# A nanobody on the helical face of a methyltransferase DNA-binding domain

The surface this nanobody covers is a patch of helices, rich in aromatic side chains and bordered by loops and the N-terminal tail. It belongs to a methylated-DNA-[protein]-cysteine S-methyltransferase DNA binding domain-containing protein from Alphaproteobacteria.

Target sequence: MPAGSPFFARIKRDVLAIMASVPPGRLVTFRDIGAHLDVVPRHPAYILATLDPIEAGQVPWHRAVNEAGQLDRPKTDDTGASQRALLEAEGHLIAPDGRILDLAQRLVEVASLPHGIPVQRRPADAPKAPARKRKPAAR

Starting nanobody: EVQLVESGGGLVQPGRSLTLSCAASGFNFEDLSMGWYRQAPGKQRELVAAIMDEETDYADSVKGRFTISRDNAKNSIYLQMNSLRPEDTALYYCAAWGADSPGIYWGQGTQVTVSS

Structure prediction before any mutation:
């Protein structure tokens, strides 16, 4: 049988490269990672959730957040450090309910980071070919 | 709060089959991605299979033998394990994570033992 899912193997390499390029005190969103890689945001979220302990120690997975900047998922992780604690150590201002208060100042565009991965074009984002705009046949 | 309850583990002979079940309860079951990890004695916990909406992902060691499925009406996922081998012996954990968080919710685990 072939190796595991080639789709997720490719995406994982690129997600990790993007995350490695995010400096301390800055954030990216799962939506922006997904848009850059032409995948839904659930896929980078899955990849970062499923890192093994060696990978999790090597990649700043905590710097990826949702569009709202809300850290409302409880975590009983194996490292003893929560995403909130890691972000606070980097100077982020986080409300008691887990909302990142300075989100707009911390966000950085994935395309602006030095990971070297070009923007991927999604087939679903291609312009639709409207049927009523086709040229009629000349007869 | 998300709660995960596994069932279906047991002792089976090599070459036989088992089906594991995991029932989830919580606010946003339809938003969850879910899957199975396993941990053999003295080894690290490893991802076995995951289901994310219409996408599935499998460890190489189980591809073609194990099938993950989801029943949203029962808030449950299943792992059909065919052609079981002694190296499949492990504590199997149900796992869940949201569409927008890298955190993992864990079940308590169900033991699968494959031996002659």
């Amino acid at each position: 049988m072939p190796a595991g899912s080639p789709f997720f193997a490719r995406i994982k390499r690129d997600v990790l490269a993007i995350m490695a390029s995010v400096p301390p005190g800055r954030l990216v969103t799962f939506r922006d990672i997904g848009a850059h890689l032409d995948v839904v945001p659930r896929h980078p979220a899955y990849i970062l959730a499923t890192l093994d302990p060696i990978e999790a120690g090597q990649v700043p997975w905590h710097r990826a957040v949702n569009e709202a900047g809300q850290l409302d998922r409880p975590k009983t992780d194996d490292t003893g450090a929560s995403q909130r604690a890691l972000l606070e150590a980097e100077g982020h201002l986080i409300a008691p309910d887990g909302r990142i208060l300075d989100l707009a100042q911390r966000l950085v565009e994935v395309a602006s980071l030095p990971h070297g991965i070009p923007v991927q074009r999604r087939p679903a984002d291609a312009p639709k070919a409207p049927a009523r705009k086709r040229k009629p046949a000349a007869r | 709060e998300v709660q995960l309850v596994e069932s279906g583990g047991g002792l089976v002979q090599p070459g036989r089959s088992l089906t594991l079940s995991c029932a989830a309860s919580g606010f946003n079951f339809e938003d969850l991605s879910m899957g199975w990890y396993r941990q053999a004695p003295g080894k690290q916990r490893e991802l076995v299979a995951a289901i994310m909406d219409e996408e599935t992902d499998y460890a190489d060691s189980v591809k073609g033998r194990f099938t993950i499925s989801r029943d949203n009406a029962k808030n449950s996922i299943y792992l059909q394990m065919n052609s079981l081998r002694p190296e499949d012996t492990a504590l199997y954990y149900c796992a869940a994570w949201g569409a927008d968080s890298p955190g993992i919710y864990w079940g308590q685990g169900t033991q699968v033992t494959v031996s002659s």

All structures and binding outcomes here are computed, not measured. Residues are numbered sequentially along each chain, not by an antibody scheme. Each step makes substitutions in the baseline, the best nanobody so far, and is compared with it.

## CDR3 and the target patch around Phe30

Step 1. Binder Pro102, in CDR3, rests against target Phe30 and Leu48. What is the binding outcome of Pro102→Ile?

Result: A large predicted improvement, and this variant becomes the baseline. Isoleucine keeps both contacts and adds target Ala45, Ala49, Trp61, Thr79 and Gln83, while binder Asp100 gains a backbone hydrogen bond to target Asn66. The branched side chain probably fills a mostly hydrophobic pocket that proline only partly occupies.

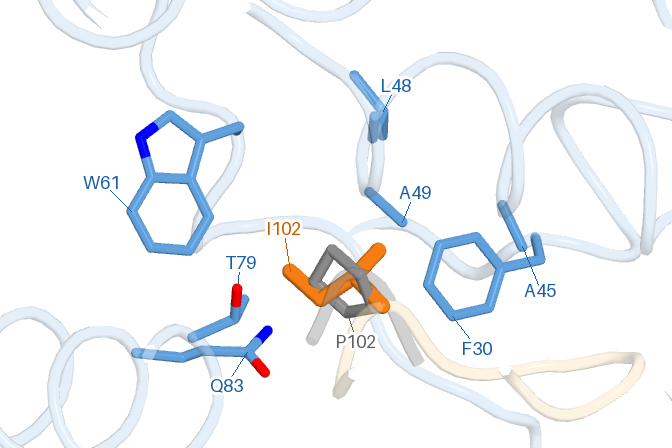
Pro102→Ile, old side chain gray and new orange, with target residues including Phe30, Leu48 and Trp61 in blue. Only one of the repeated predictions is pictured each time, with dashes for its possible hydrogen bonds; the discussion ignores those that don't recur across predictions.

Step 2. Binder Thr56, in CDR2, grazes target Ser5, and Ile102 occupies its pocket. How does Thr56→Ser + Ile102→Tyr change affinity?

Result: It lowers predicted affinity. Ser56 stays peripheral. Tyr102 hydrogen-bonds to the backbone of target Trp61 but loses Ala45 and Thr79, and neighbouring CDR3 contacts lapse. The ring may be too bulky, though neither substitution is tested alone.

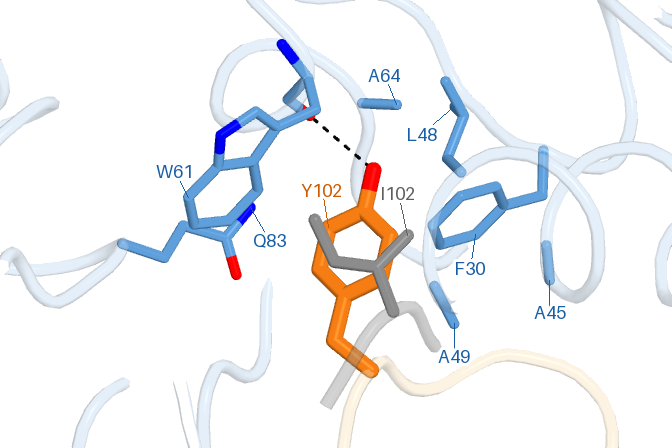
Ile102→Tyr among target Phe30, Ala45, Leu48 and Trp61.

Step 3. Binder Ser101 hydrogen-bonds to target Asp72. Would Ser101→Gly make a stronger or a weaker candidate?

Result: Neither; the two seem equivalent in the prediction, so the baseline stays. Glycine only brushes target Phe30, Ala45 and Asp72, suggesting that the lost hydrogen bond contributes little.

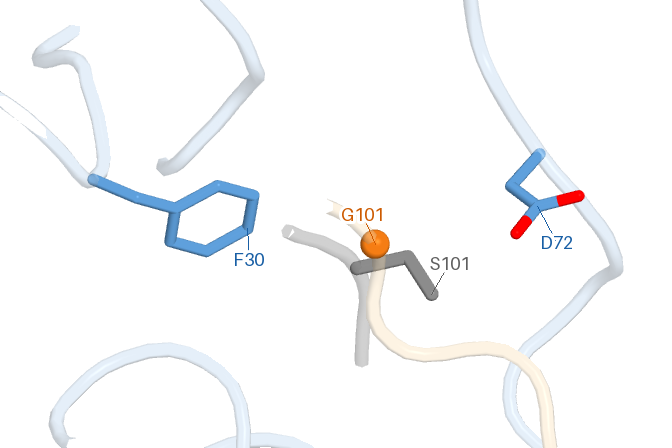
Ser101→Gly beside target Phe30 and Asp72.

## The loops facing target Phe8, Arg42 and Tyr46

Step 4. Binder Asp57, in CDR2, hydrogen-bonds to target Tyr46 and the backbone of Ser5. Does Asp57→Phe raise, lower or preserve binding?

Result: It lowers predicted binding. Phenylalanine lies against target Phe8 but makes neither hydrogen bond, and binder Glu55 loses contact with target Phe7 and Phe8. Aromatic packing apparently cannot replace the polar links.

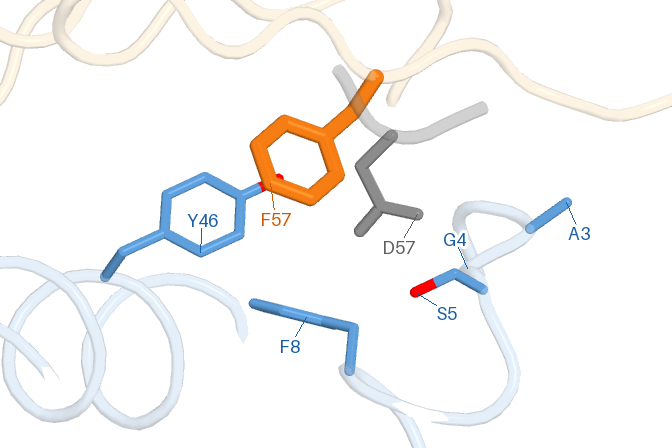
Asp57→Phe with target Ser5, Phe8 and Tyr46.

Step 5. Binder Asp31, in CDR1, hydrogen-bonds through its backbone to target Arg42. If Asp31→Ser were the only difference from the baseline, would binding remain the same?

Result: Yes, computed binding is about the same. Serine keeps the bond, which needs no particular side chain, although binder Asp53 stops pressing against Arg42.

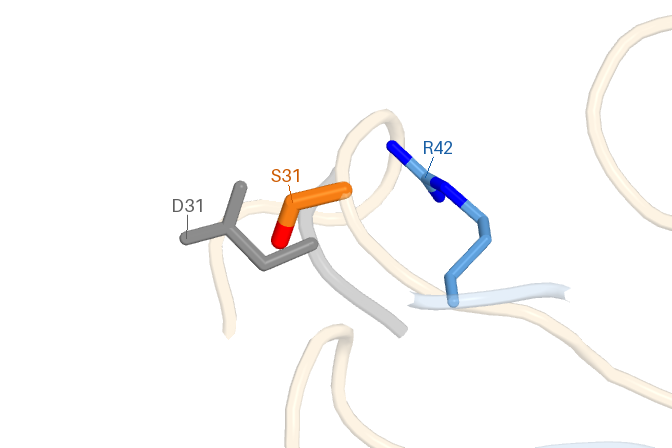
Asp31→Ser next to target Arg42.

Step 6. Binder Ala99, in CDR3, also touches target Arg42. Would the Ala99→Glu variant lose grip?

Result: No, its modelled grip stays about the same. Glutamate only skims Arg42, and binder Asp53 again loses its packing there. No salt bridge appears, which may be why the opposite charge earns nothing.

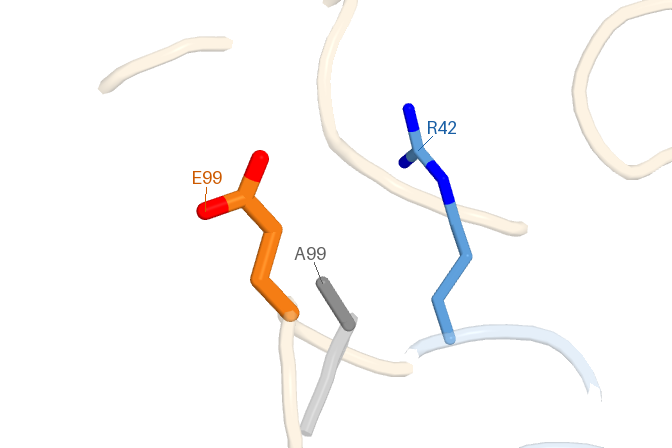
Ala99→Glu next to target Arg42.

Step 7. Binder Glu55, in CDR2, lies across target Phe7 and Phe8. What is the binding outcome of Glu55→Met?

Result: No meaningful shift is predicted. Methionine covers the same rings, while binder Trp97 loses contact with target Ala49. Glutamate's methylene groups may already supply the useful packing.

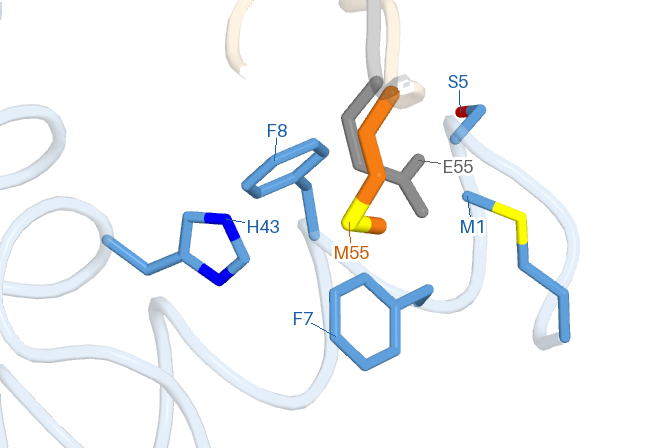
Glu55→Met with target Phe7, Phe8 and His43.

Step 8. Binder Asp57 still links target Ser5 and Tyr46. How does Asp57→Tyr change affinity?

Result: Predicted affinity falls sharply. The variant cannot be placed reliably on the target, so there are no contacts to interpret. As with phenylalanine, a large ring plausibly fits poorly where a small carboxylate sat.

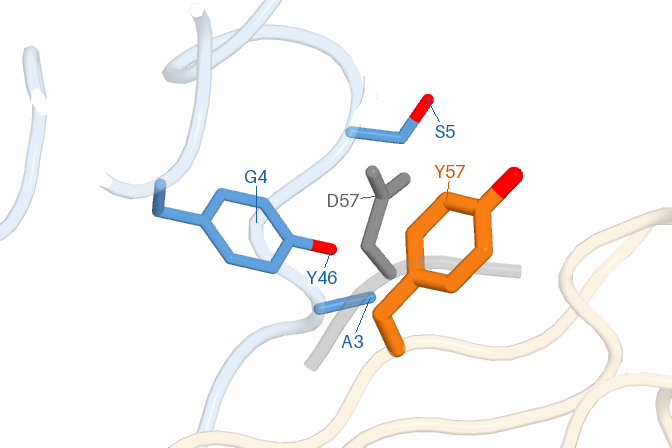
Asp57→Tyr with target Gly4, Ser5 and Tyr46.

## Target Asn66 and the central helix

Step 9. Binder Asp100 touches target Asn66 and makes a backbone hydrogen bond to it, while Ile102 sits in the pocket by target Trp61. Would Asp100→Asn + Ile102→Tyr make a stronger or a weaker candidate?

Result: Weaker, according to the prediction. Asn100 loses the bond and retains only glancing contacts. Tyr102 again bonds to the Trp61 backbone while giving up target Ala45 and Thr79. Its presence in two weaker variants casts suspicion on tyrosine without isolating it.

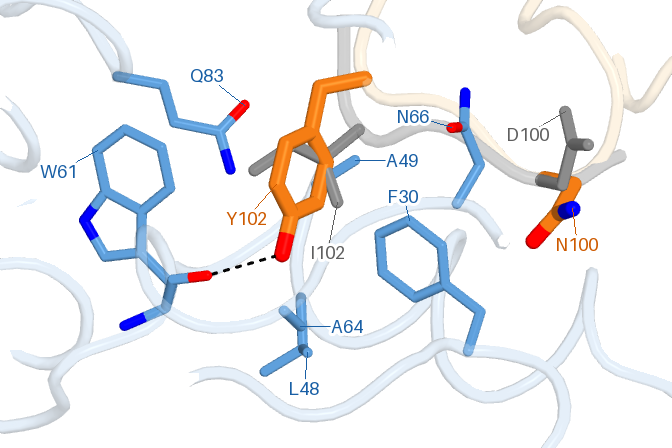
Asp100→Asn + Ile102→Tyr with target Phe30, Trp61 and Asn66.

Step 10. Binder Asp31 holds target Arg42 through its backbone. Does Asp31→Ala raise, lower or preserve binding?

Result: It preserves predicted binding. The bond survives, as with serine, so the side chain seems dispensable. Elsewhere, binder Thr56 gains a hydrogen bond to the backbone of target Ala3, and binder Ala99 loses its Arg42 contact.

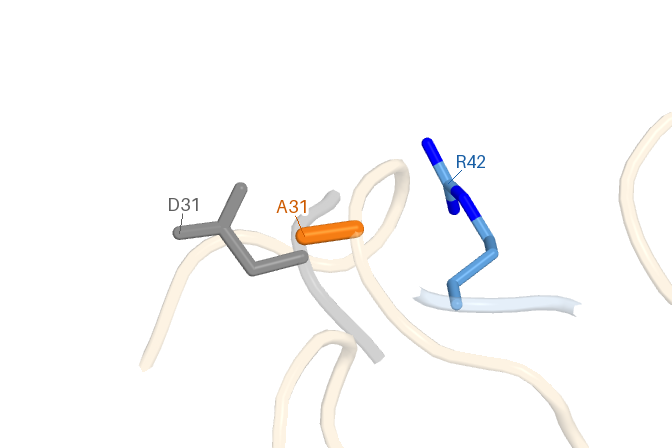
Asp31→Ala beside target Arg42.

Step 11. Binder Met52, in CDR2, nestles among target Phe8, His43 and Tyr46. If Met52→Glu were the only difference, would binding remain the same?

Result: No, it is predicted to decrease greatly, and no dependable bound arrangement emerges. A likely reason is the cost of stripping water from a charge to bury it among aromatic rings.

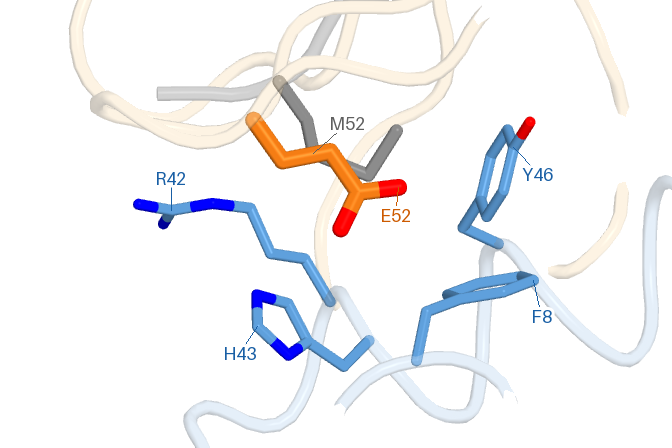
Met52→Glu with target Phe8, Arg42, His43 and Tyr46.

Step 12. Binder Asp57 bonds to target Ser5 and Tyr46, and binder Ala99 touches target Arg42. Would the Asp57→Asn + Ala99→Trp variant lose grip?

Result: Yes, its modelled grip loosens. The nanobody shifts, and Asn57 loses both bonds, merely grazing target Tyr46 and Thr50. Trp99 covers target Val40, Pro41 and Arg42, bonding backbone to backbone with the last. The losses at position 57 may outweigh these gains, but the two effects cannot be separated.

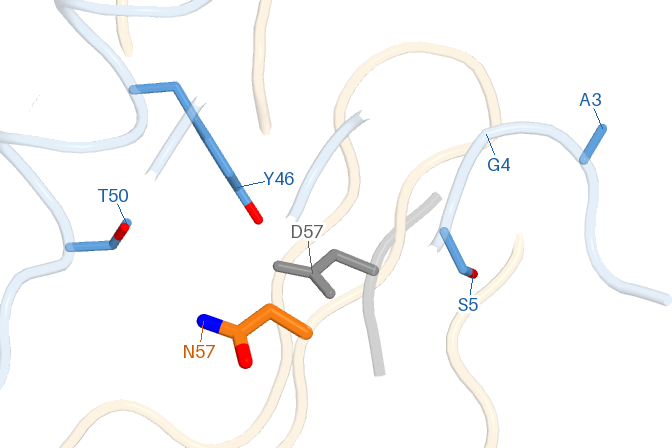
Asp57→Asn with target Ser5, Tyr46 and Thr50.

Step 13. Binder Met52 contacts target Phe8, His43 and Tyr46, while binder Tyr58 just reaches target Ala3. What is the binding outcome of Met52→Val + Tyr58→Phe?

Result: A predicted improvement, and both substitutions join Ile102 in the baseline. Valine keeps methionine's partners and adds target Arg42. Phe58 lightly touches target Gly4, which binder Lys63 now contacts too. A compact hydrophobic residue may suit position 52, though the credit belongs to the pair.

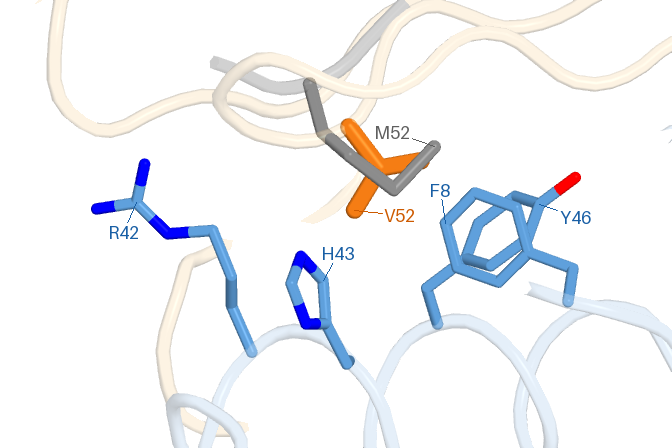
Met52→Val among target Phe8, Arg42, His43 and Tyr46.

## The target's flanking loops and tail

Step 14. Binder Glu54, in CDR2, has no consistent target contact. How does Glu54→Trp change affinity?

Result: Expected affinity is about unchanged, so glutamate stays. Tryptophan reaches target Val40 and binder Leu32 gains a backbone hydrogen bond to target Arg42, but binder Lys63 leaves target Gly4. These changes may be small or may cancel.

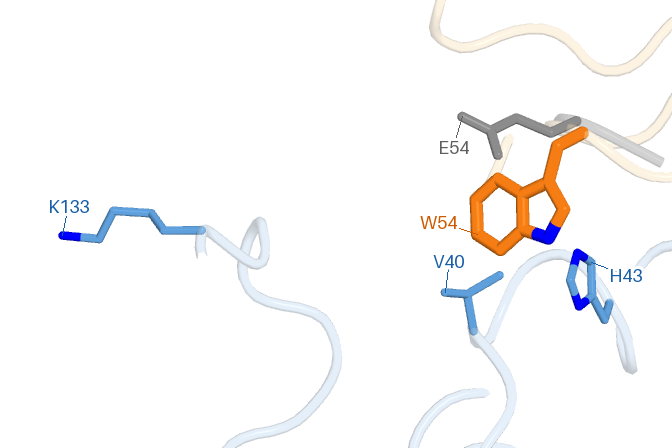
Glu54→Trp with target Val40, His43 and Lys133.

Step 15. Binder Ile104, in CDR3, makes only faint contact with target Ala49 and Thr76. Would Ile104→Thr make a stronger or a weaker candidate?

Result: Stronger, by prediction, and it becomes the baseline. The Thr104 backbone hydrogen-bonds to target Thr76 and Asp77, and binder Thr56 gains a backbone bond to target Ser5. A smaller, polar side chain probably lets CDR3 settle against this polar loop.

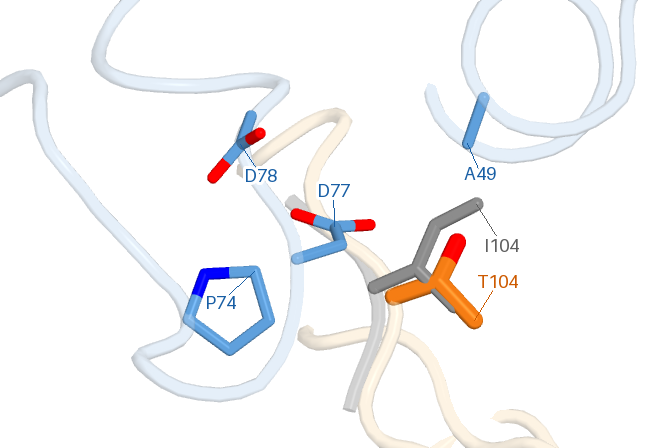
Ile104→Thr with target Ala49, Pro74, Asp77 and Asp78.

Step 16. Binder Asp57 now hydrogen-bonds to target Tyr46 and the backbones of Gly4 and Ser5, and also touches Phe8. Does Asp57→Leu raise, lower or preserve binding?

Result: It lowers predicted binding. Leucine contacts target Ala3, Gly4 and Phe8 without those bonds, and binder Val52 and Glu55 both lose Phe8. Since leucine is shaped roughly like aspartate, the missing polarity is the likely cause.

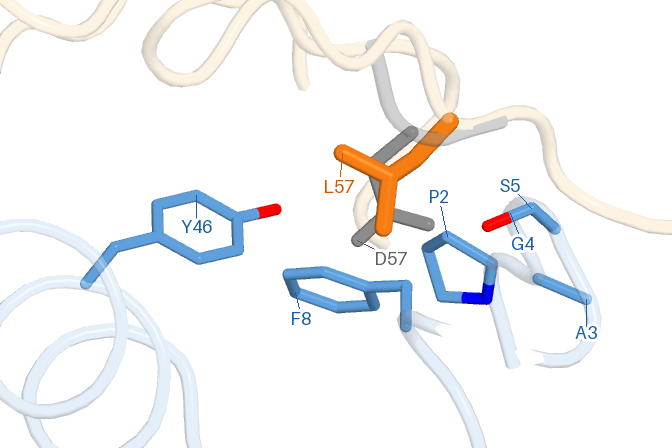
Asp57→Leu with target Gly4, Ser5, Phe8 and Tyr46.

## The whole interface

The best design carries Met52→Val + Tyr58→Phe + Pro102→Ile + Ile104→Thr. Its predicted binding is far better than that of the start, and its interface is modelled with confidence.

Final nanobody: EVQLVESGGGLVQPGRSLTLSCAASGFNFEDLSMGWYRQAPGKQRELVAAIVDEETDFADSVKGRFTISRDNAKNSIYLQMNSLRPEDTALYYCAAWGADSIGTYWGQGTQVTVSS

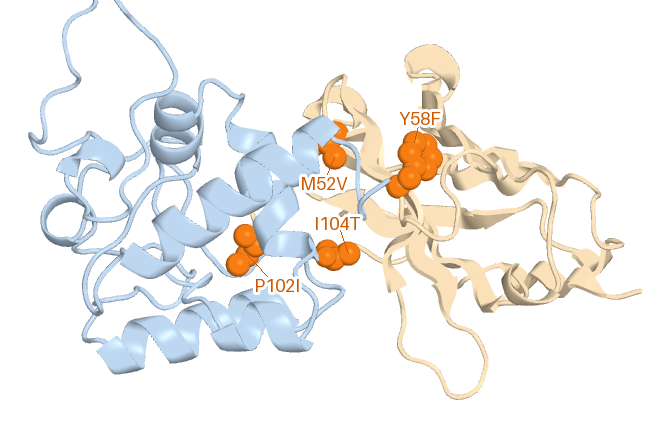
The final complex, with the target pale blue, the binder pale orange and side chains that differ from the start as orange spheres.

In CDR3, the predictions favor a branched hydrophobic residue, isoleucine, at position 102, in the pocket of target Phe30, Leu48 and Trp61. They also favor a small polar threonine at 104, beside target Thr76 and Asp77. Binder Trp97 lies on target Tyr46, Ala49 and Thr50, but is never varied.

In CDR2, they favor a nonpolar residue at 52, against target Phe8 and Tyr46, with valine paired with Phe58 doing best. At 57 they favor aspartate, which ties the target's tail to Tyr46.

Binder positions 31, 54, 55, 99 and 101 tolerate the single substitutions tried, without gain. The predictions argue against glutamate at 52, against aromatic or aliphatic replacements for Asp57 and, less certainly because they appear only in pairs, against asparagine at 57 and tyrosine at 102.